# Editing a minibinder against the flagellar secretion chaperone FliS

The target was the bacterial flagellar secretion chaperone FliS: MIYSEEKKMNYQKMQNNYLQNQVMSASPNKLIEMLLQAAIKNIKLAVIALEKEELSQAHQQFVKAQNILLELRVSLDREQGGAIAEDLDQLYGYMYEQLVSANVQKEAAPAETVVPLLSELLESWQTITQ

The starting minibinder had this sequence: SREEAMDRLLSVLIDELIGDDDTEEAKENAKETYEALYEKAKELYEEHPTEKLKKIIEFIEENPNNDDPREVKELLRKFVREFWRIEQ

All structures and effects of edits were predicted by computation, and none was measured in an experiment.

## L9->F and K40->A

The first design combined L9->F in binder helix 1 with K40->A in helix 2 and ranked worse than the start, which remained the working design. L9 had sat among target L31, L35, E71, L72 and S75. The phenylalanine traded L31 for I32, and binder L13 lost target V23. The alanine, meanwhile, gave up most of the lysine's contact with target M24. Either crowding by the ring or poorer cover of the methionine could have been responsible.

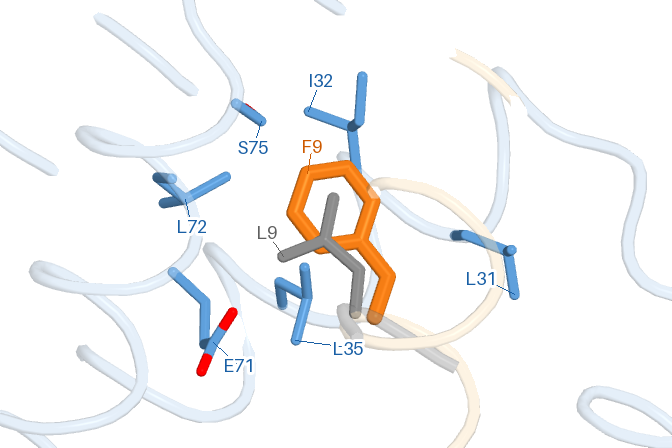
L9->F beside target L31, I32, L35, E71, L72 and S75, with the old side chain gray, the new one orange and target residues blue. These views use one predicted model apiece and draw its polar contacts as dashes; the description keeps to bonds found in a majority of the models.

## E16->L and W84->F

With E16->L in helix 1 and W84->F in helix 4, the design ranked far worse, and the binder could not be placed reliably. E16 had lain against target A38, forming a salt bridge with K41 and a hydrogen bond to N42. W84 had covered target P28 and L31 while hydrogen bonding to the backbone of A26. Leucine has no carboxylate and phenylalanine no ring NH, so the pair probably removed polar anchors from both helices.

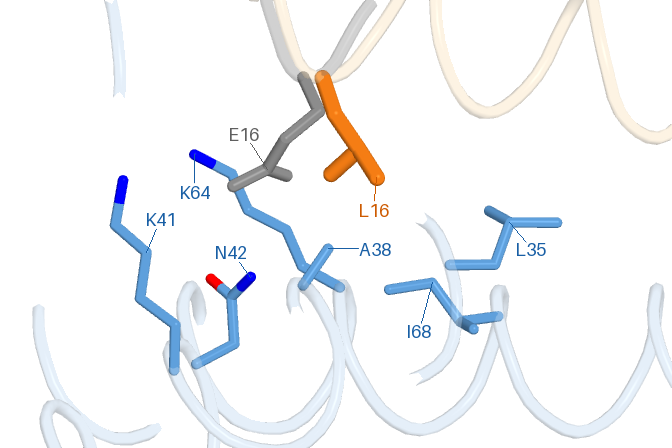
E16->L with target L35, A38, K41, N42, K64 and I68.

## L13->M and E87->Q

The modelled interface improved with L13->M in helix 1 and E87->Q in helix 4, and both entered the working design. The methionine kept the leucine's contacts with target L31, M34 and L35 but reached L19 in place of V23. Position 87 made no lasting contact before or after. A flexible side chain settling into this hydrophobic patch seemed the likelier cause, although neither edit was tried alone.

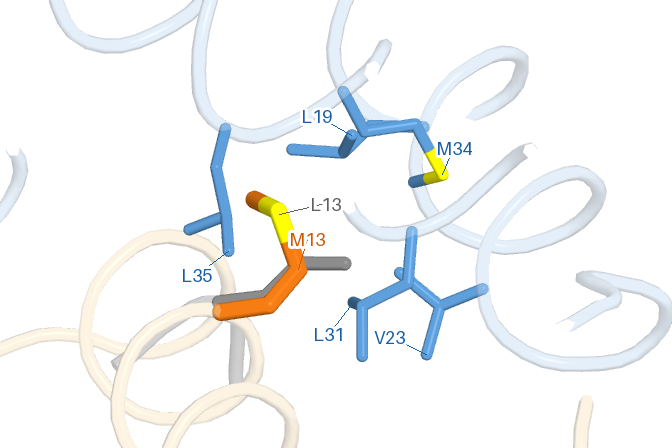
L13->M among target L19, V23, L31, M34 and L35.

## V12->L

V12->L, alone in helix 1, was predicted to bind better and was carried forward. The valine had touched target L35 and E71. The leucine left L35, kept E71 and extended to N67 and I68, while binder R8 settled more closely against its salt-bridge partner, target E71. The extra carbon apparently supplied the reach needed to engage this target helix.

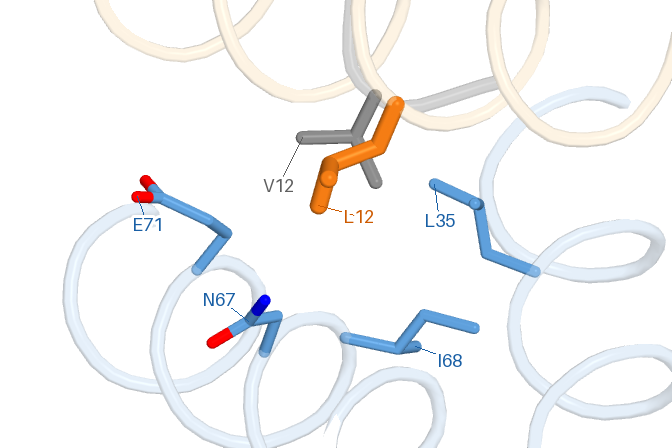
V12->L with target L35, N67, I68 and E71.

## A36->N and L37->Y

The neighbouring helix 2 edits A36->N and L37->Y made the modelled interface deteriorate sharply, and both were dropped. Position 36 still met target M24, and position 37 still only grazed it. Further away, binder L12 exchanged target N67 for L35, and binder E16 picked up target I68. The larger side chains may have shifted the binder's helices, but the contacts did not explain so large a loss.

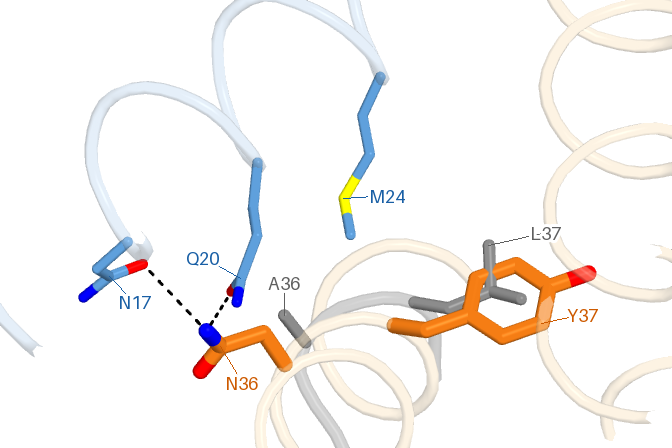
A36->N and L37->Y near target N17, Q20 and M24.

## E32->D

Shortening an acidic side chain in helix 2 with E32->D left the ranking essentially unchanged, so the working design kept E32. The glutamate's hydrogen bond to target N16 disappeared, and the aspartate merely brushed Q20. Binder M13 touched target L19, a contact that came and went between models. The bond to N16 appeared to be worth little.

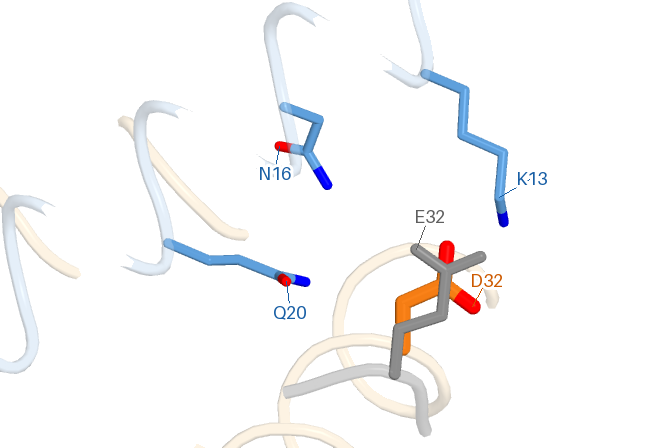
E32->D with target K13, N16 and Q20.

## L12->F

Back in helix 1, L12->F ranked far worse and was not kept. The leucine had fitted against target N67, I68 and E71, whereas the phenylalanine gave no trustworthy model of the complex. Together with the valine result, this suggested a narrow size preference: leucine added useful reach, but a rigid aromatic ring was probably too bulky.

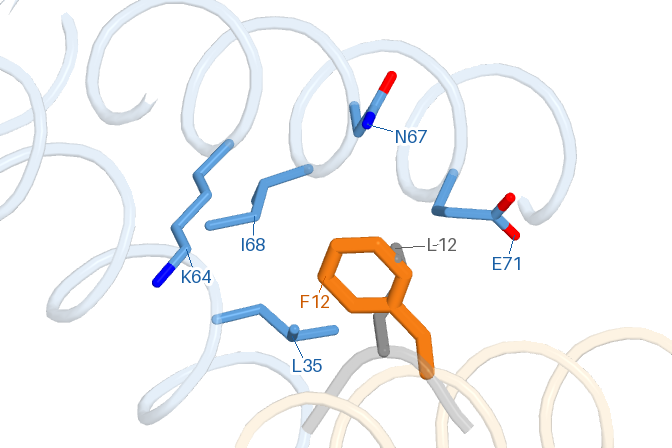
L12->F with target L35, K64, N67, I68 and E71.

## L10->R and F83->T

A design carrying L10->R in helix 1 and F83->T in helix 4 was predicted to bind much worse and was set aside. Position 10 remained at the fringe of target L31. The threonine lost the ring's contact with target S25 and scarcely reached M24. Binder L9 also lost target S75, although binder D20 gained a salt bridge to target K64. The cost could have come from the missing ring or from putting a charge where leucine may have supported the binder's fold.

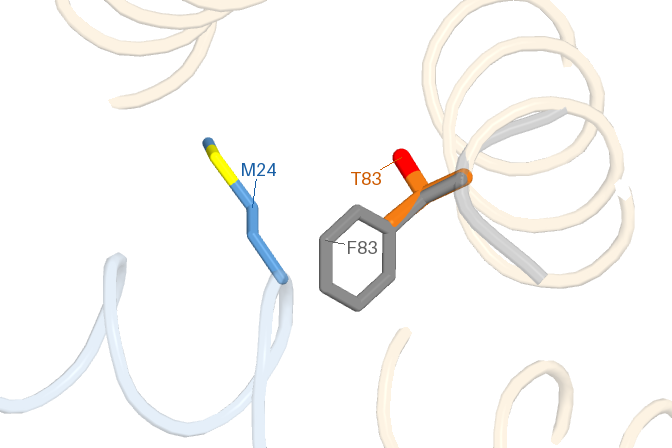
F83->T near target M24, with the old binder superimposed on the new pose.

## R8->A, E16->L and F83->L

The modelled interface deteriorated greatly under R8->A, E16->L and F83->L, and none was retained. The alanine gave up the salt bridge to target E71. L16 touched target I68 in place of A38, K41 and N42, and binder L12 slipped from target N67 to L35. Because L83 still met target S25, the lost charge pairs on helix 1 were the more plausible cause, consistent with the earlier design containing E16->L.

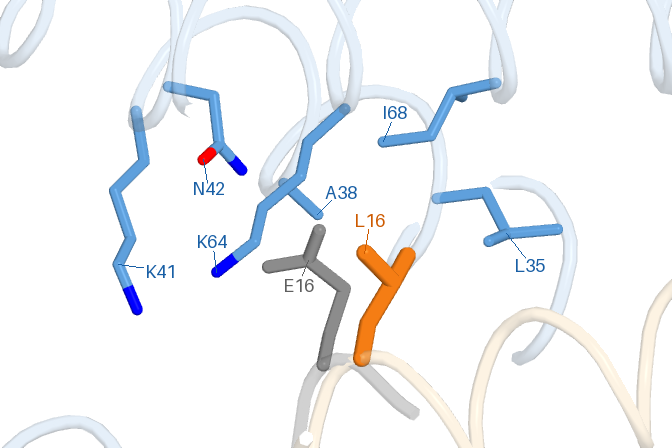
E16->L shown against target A38, K41, N42 and I68.

## N65->G and R81->K

N65->G in a loop and R81->K in helix 4 made no appreciable difference to the ranking, and the working design stayed as it was. Neither position held a persistent contact with FliS before or after. Binder L9 lost target S75, which suggested that this particular contact was dispensable.

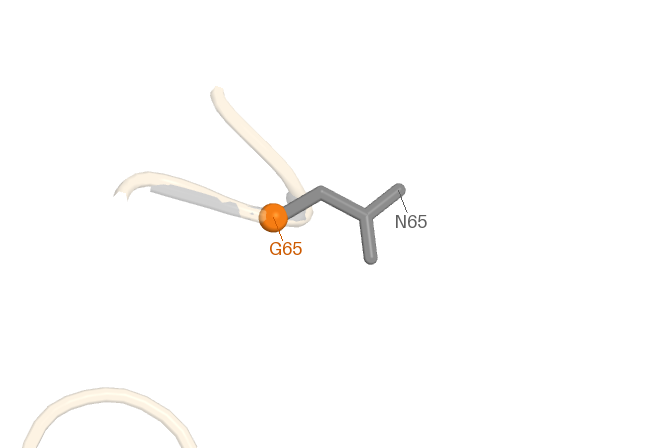
N65->G, with no target residue near enough to be drawn.

## R8->A and L9->A

Trimming helix 1 with R8->A and L9->A gave a far worse ranking, and the design was discarded. R8 had paired with target E71, while L9 had nestled among target L35, E71, L72 and S75. No dependable arrangement of the complex emerged with the alanines. Methyl groups presumably could replace neither the charge nor the hydrophobic bulk beside it.

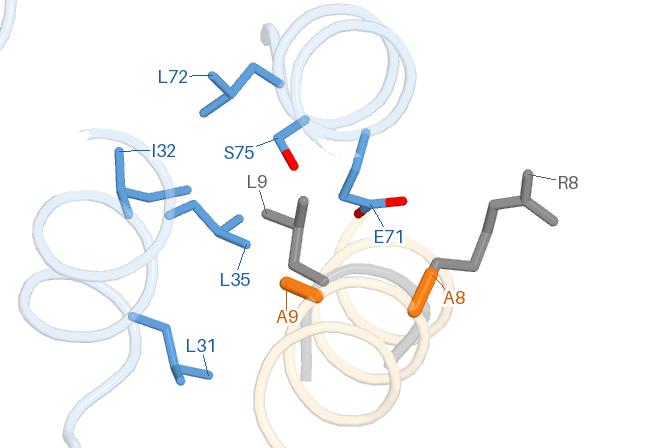
R8->A and L9->A with target L31, I32, L35, E71, L72 and S75.

## L9->D

On its own, L9->D was predicted to bind worse, so the leucine stayed. The aspartate touched target L31 and L35, lost L72 and S75, and brought its negative charge close to E71. Binder A5 also lost target S75, and binder L12 lost target N67. A carboxylate was likely penalized both for shedding water in a hydrophobic site and for approaching another acid.

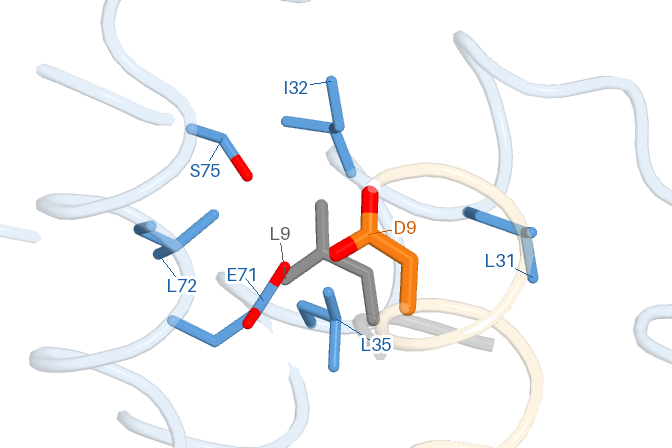
L9->D among target L31, I32, L35, E71, L72 and S75.

## L10->F

The single edit L10->F caused a large deterioration of the modelled interface and was not adopted. The ring made real contact with target L31, which the leucine had only skimmed, and binder D20 again paired with target K64. However, binder W84 lost both target L31 and its hydrogen bond to the A26 backbone. The phenylalanine seemed to have gained its contact by displacing a more valuable one.

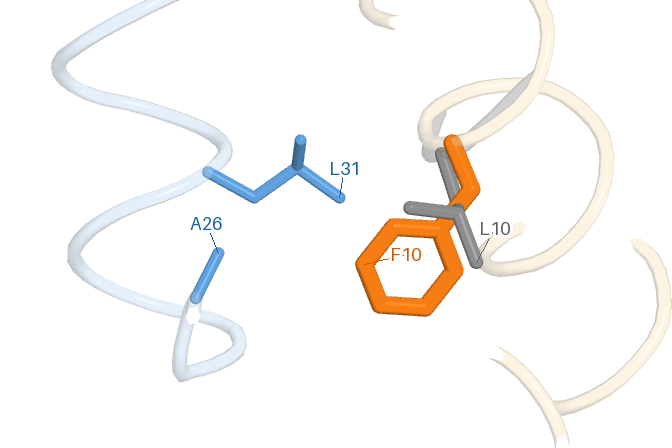
L10->F beside target A26 and L31.

## M13->Q, F79->Y and F83->K

Combining M13->Q in helix 1 with F79->Y and F83->K in helix 4 ranked far worse, leaving the working design unchanged. Q13 still met target L31, M34 and L35, Y79 still met M24, and K83 touched M24 as well as S25. Binder D20 gained target K64, and binder L9 lost target S75. The contacts alone explained little, but a polar amide in a hydrophobic patch, or a charge replacing an aromatic ring, could have been costly.

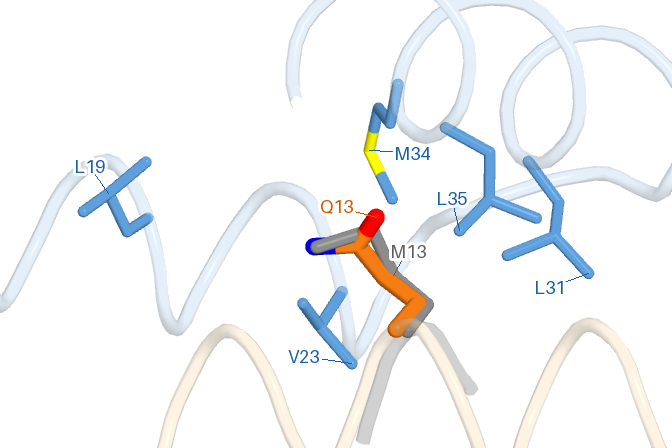
M13->Q with target L19, V23, L31, M34 and L35.

## M13->V, K40->W and W84->I

Predicted binding was much worse with M13->V, K40->W and W84->I, and these edits went no further. The valine kept target L31, M34 and L35, and W40 added target Q20 to M24. The isoleucine, however, lost target P28, L31 and the hydrogen bond to A26. Among other shifts, binder L9 lost target L72 and binder L17 lost target V23. Removing W84 was a likely contributor, though valine's weaker preference for helices may also have mattered.

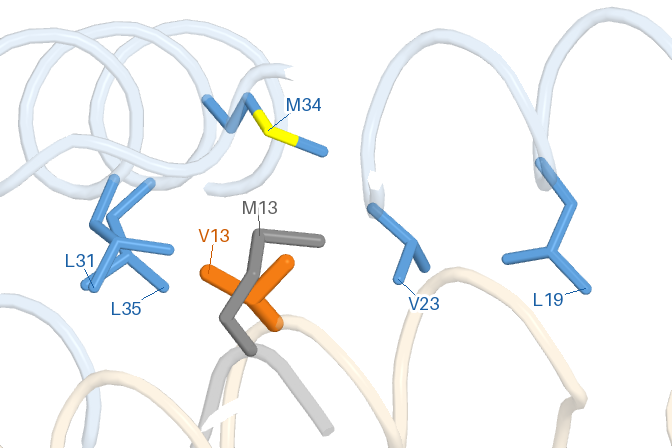
M13->V among target L19, V23, L31, M34 and L35.

## S11->A, F79->Y and R81->K

Combining S11->A in helix 1 with F79->Y and R81->K in helix 4 ranked better, and all three joined the working design. Y79 lay against target M24 as the phenylalanine had, and positions 11 and 81 made no stable contact, so the contacts did not account for the gain. Alanine may have stabilized helix 1. No edit could be credited alone, as F79->Y had also appeared in a much poorer design and R81->K in a neutral one.

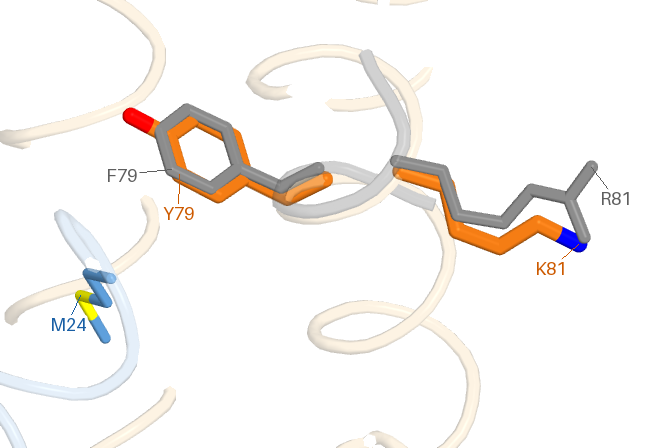
F79->Y and R81->K with target M24.

## A5->V and W84->I

With A5->V in helix 1 and W84->I in helix 4, the modelled interface deteriorated severely, and neither was kept. The valine retained target S75. The isoleucine touched target P28 but lost L31 and the A26 hydrogen bond, and binder L9 lost target L72. Binder L10 reached target L31, and binder R2 and D20 formed salt bridges to target D77 and K64, respectively, without making up the deficit. Suspicion again fell on the missing tryptophan.

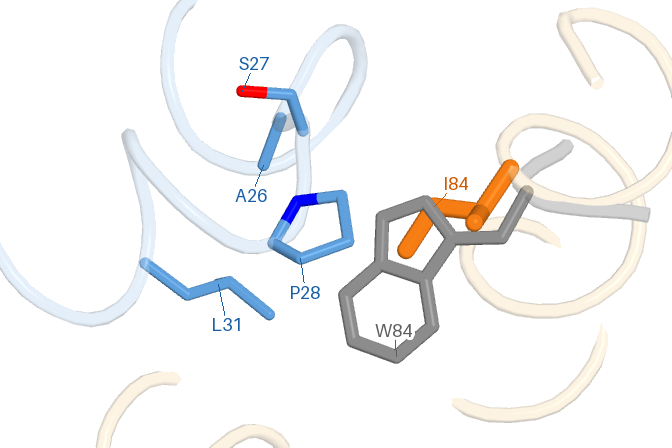
W84->I beside target A26, S27, P28 and L31.

## The final design

The best design carried S11->A, V12->L, L13->M, F79->Y, R81->K and E87->Q. It ranked far better than the start, and its interface was predicted with confidence.

Its sequence was: SREEAMDRLLALMIDELIGDDDTEEAKENAKETYEALYEKAKELYEEHPTEKLKKIIEFIEENPNNDDPREVKELLRKYVKEFWRIQQ

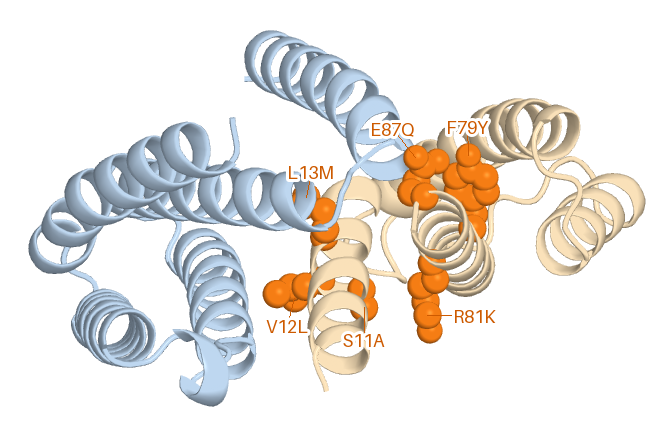
The whole final complex, with the target pale blue, the binder pale orange and side chains that differ from the start as orange spheres.

## What FliS wants from a binder

The predictions favored medium-sized hydrophobic side chains along binder helix 1: L9 against target L35 and L72, L12 against N67, I68 and E71, and M13 against L19, L31, M34 and L35. Leucine at position 12 was the only gain traced to a single edit. Complementary charges flanked this strip, with binder R8 pairing with target E71 and binder E16 engaging target K41 and N42.

On helix 4, the favored designs kept W84, which covered target P28 and L31 and donated a hydrogen bond to the A26 backbone. Binder F83 lay against target S25, while binder A36, K40, L76 and Y79 surrounded target M24. The case for most of these residues rested on contacts or combined edits.

The predictions disfavored phenylalanine at binder positions 10 and 12, and possibly 9, as well as an acid at 9. Extra contacts were no guarantee, since the salt bridge from binder D20 to target K64 appeared only in much poorer designs. Every design that removed binder R8, E16 or W84, or dislodged that tryptophan, ranked far worse.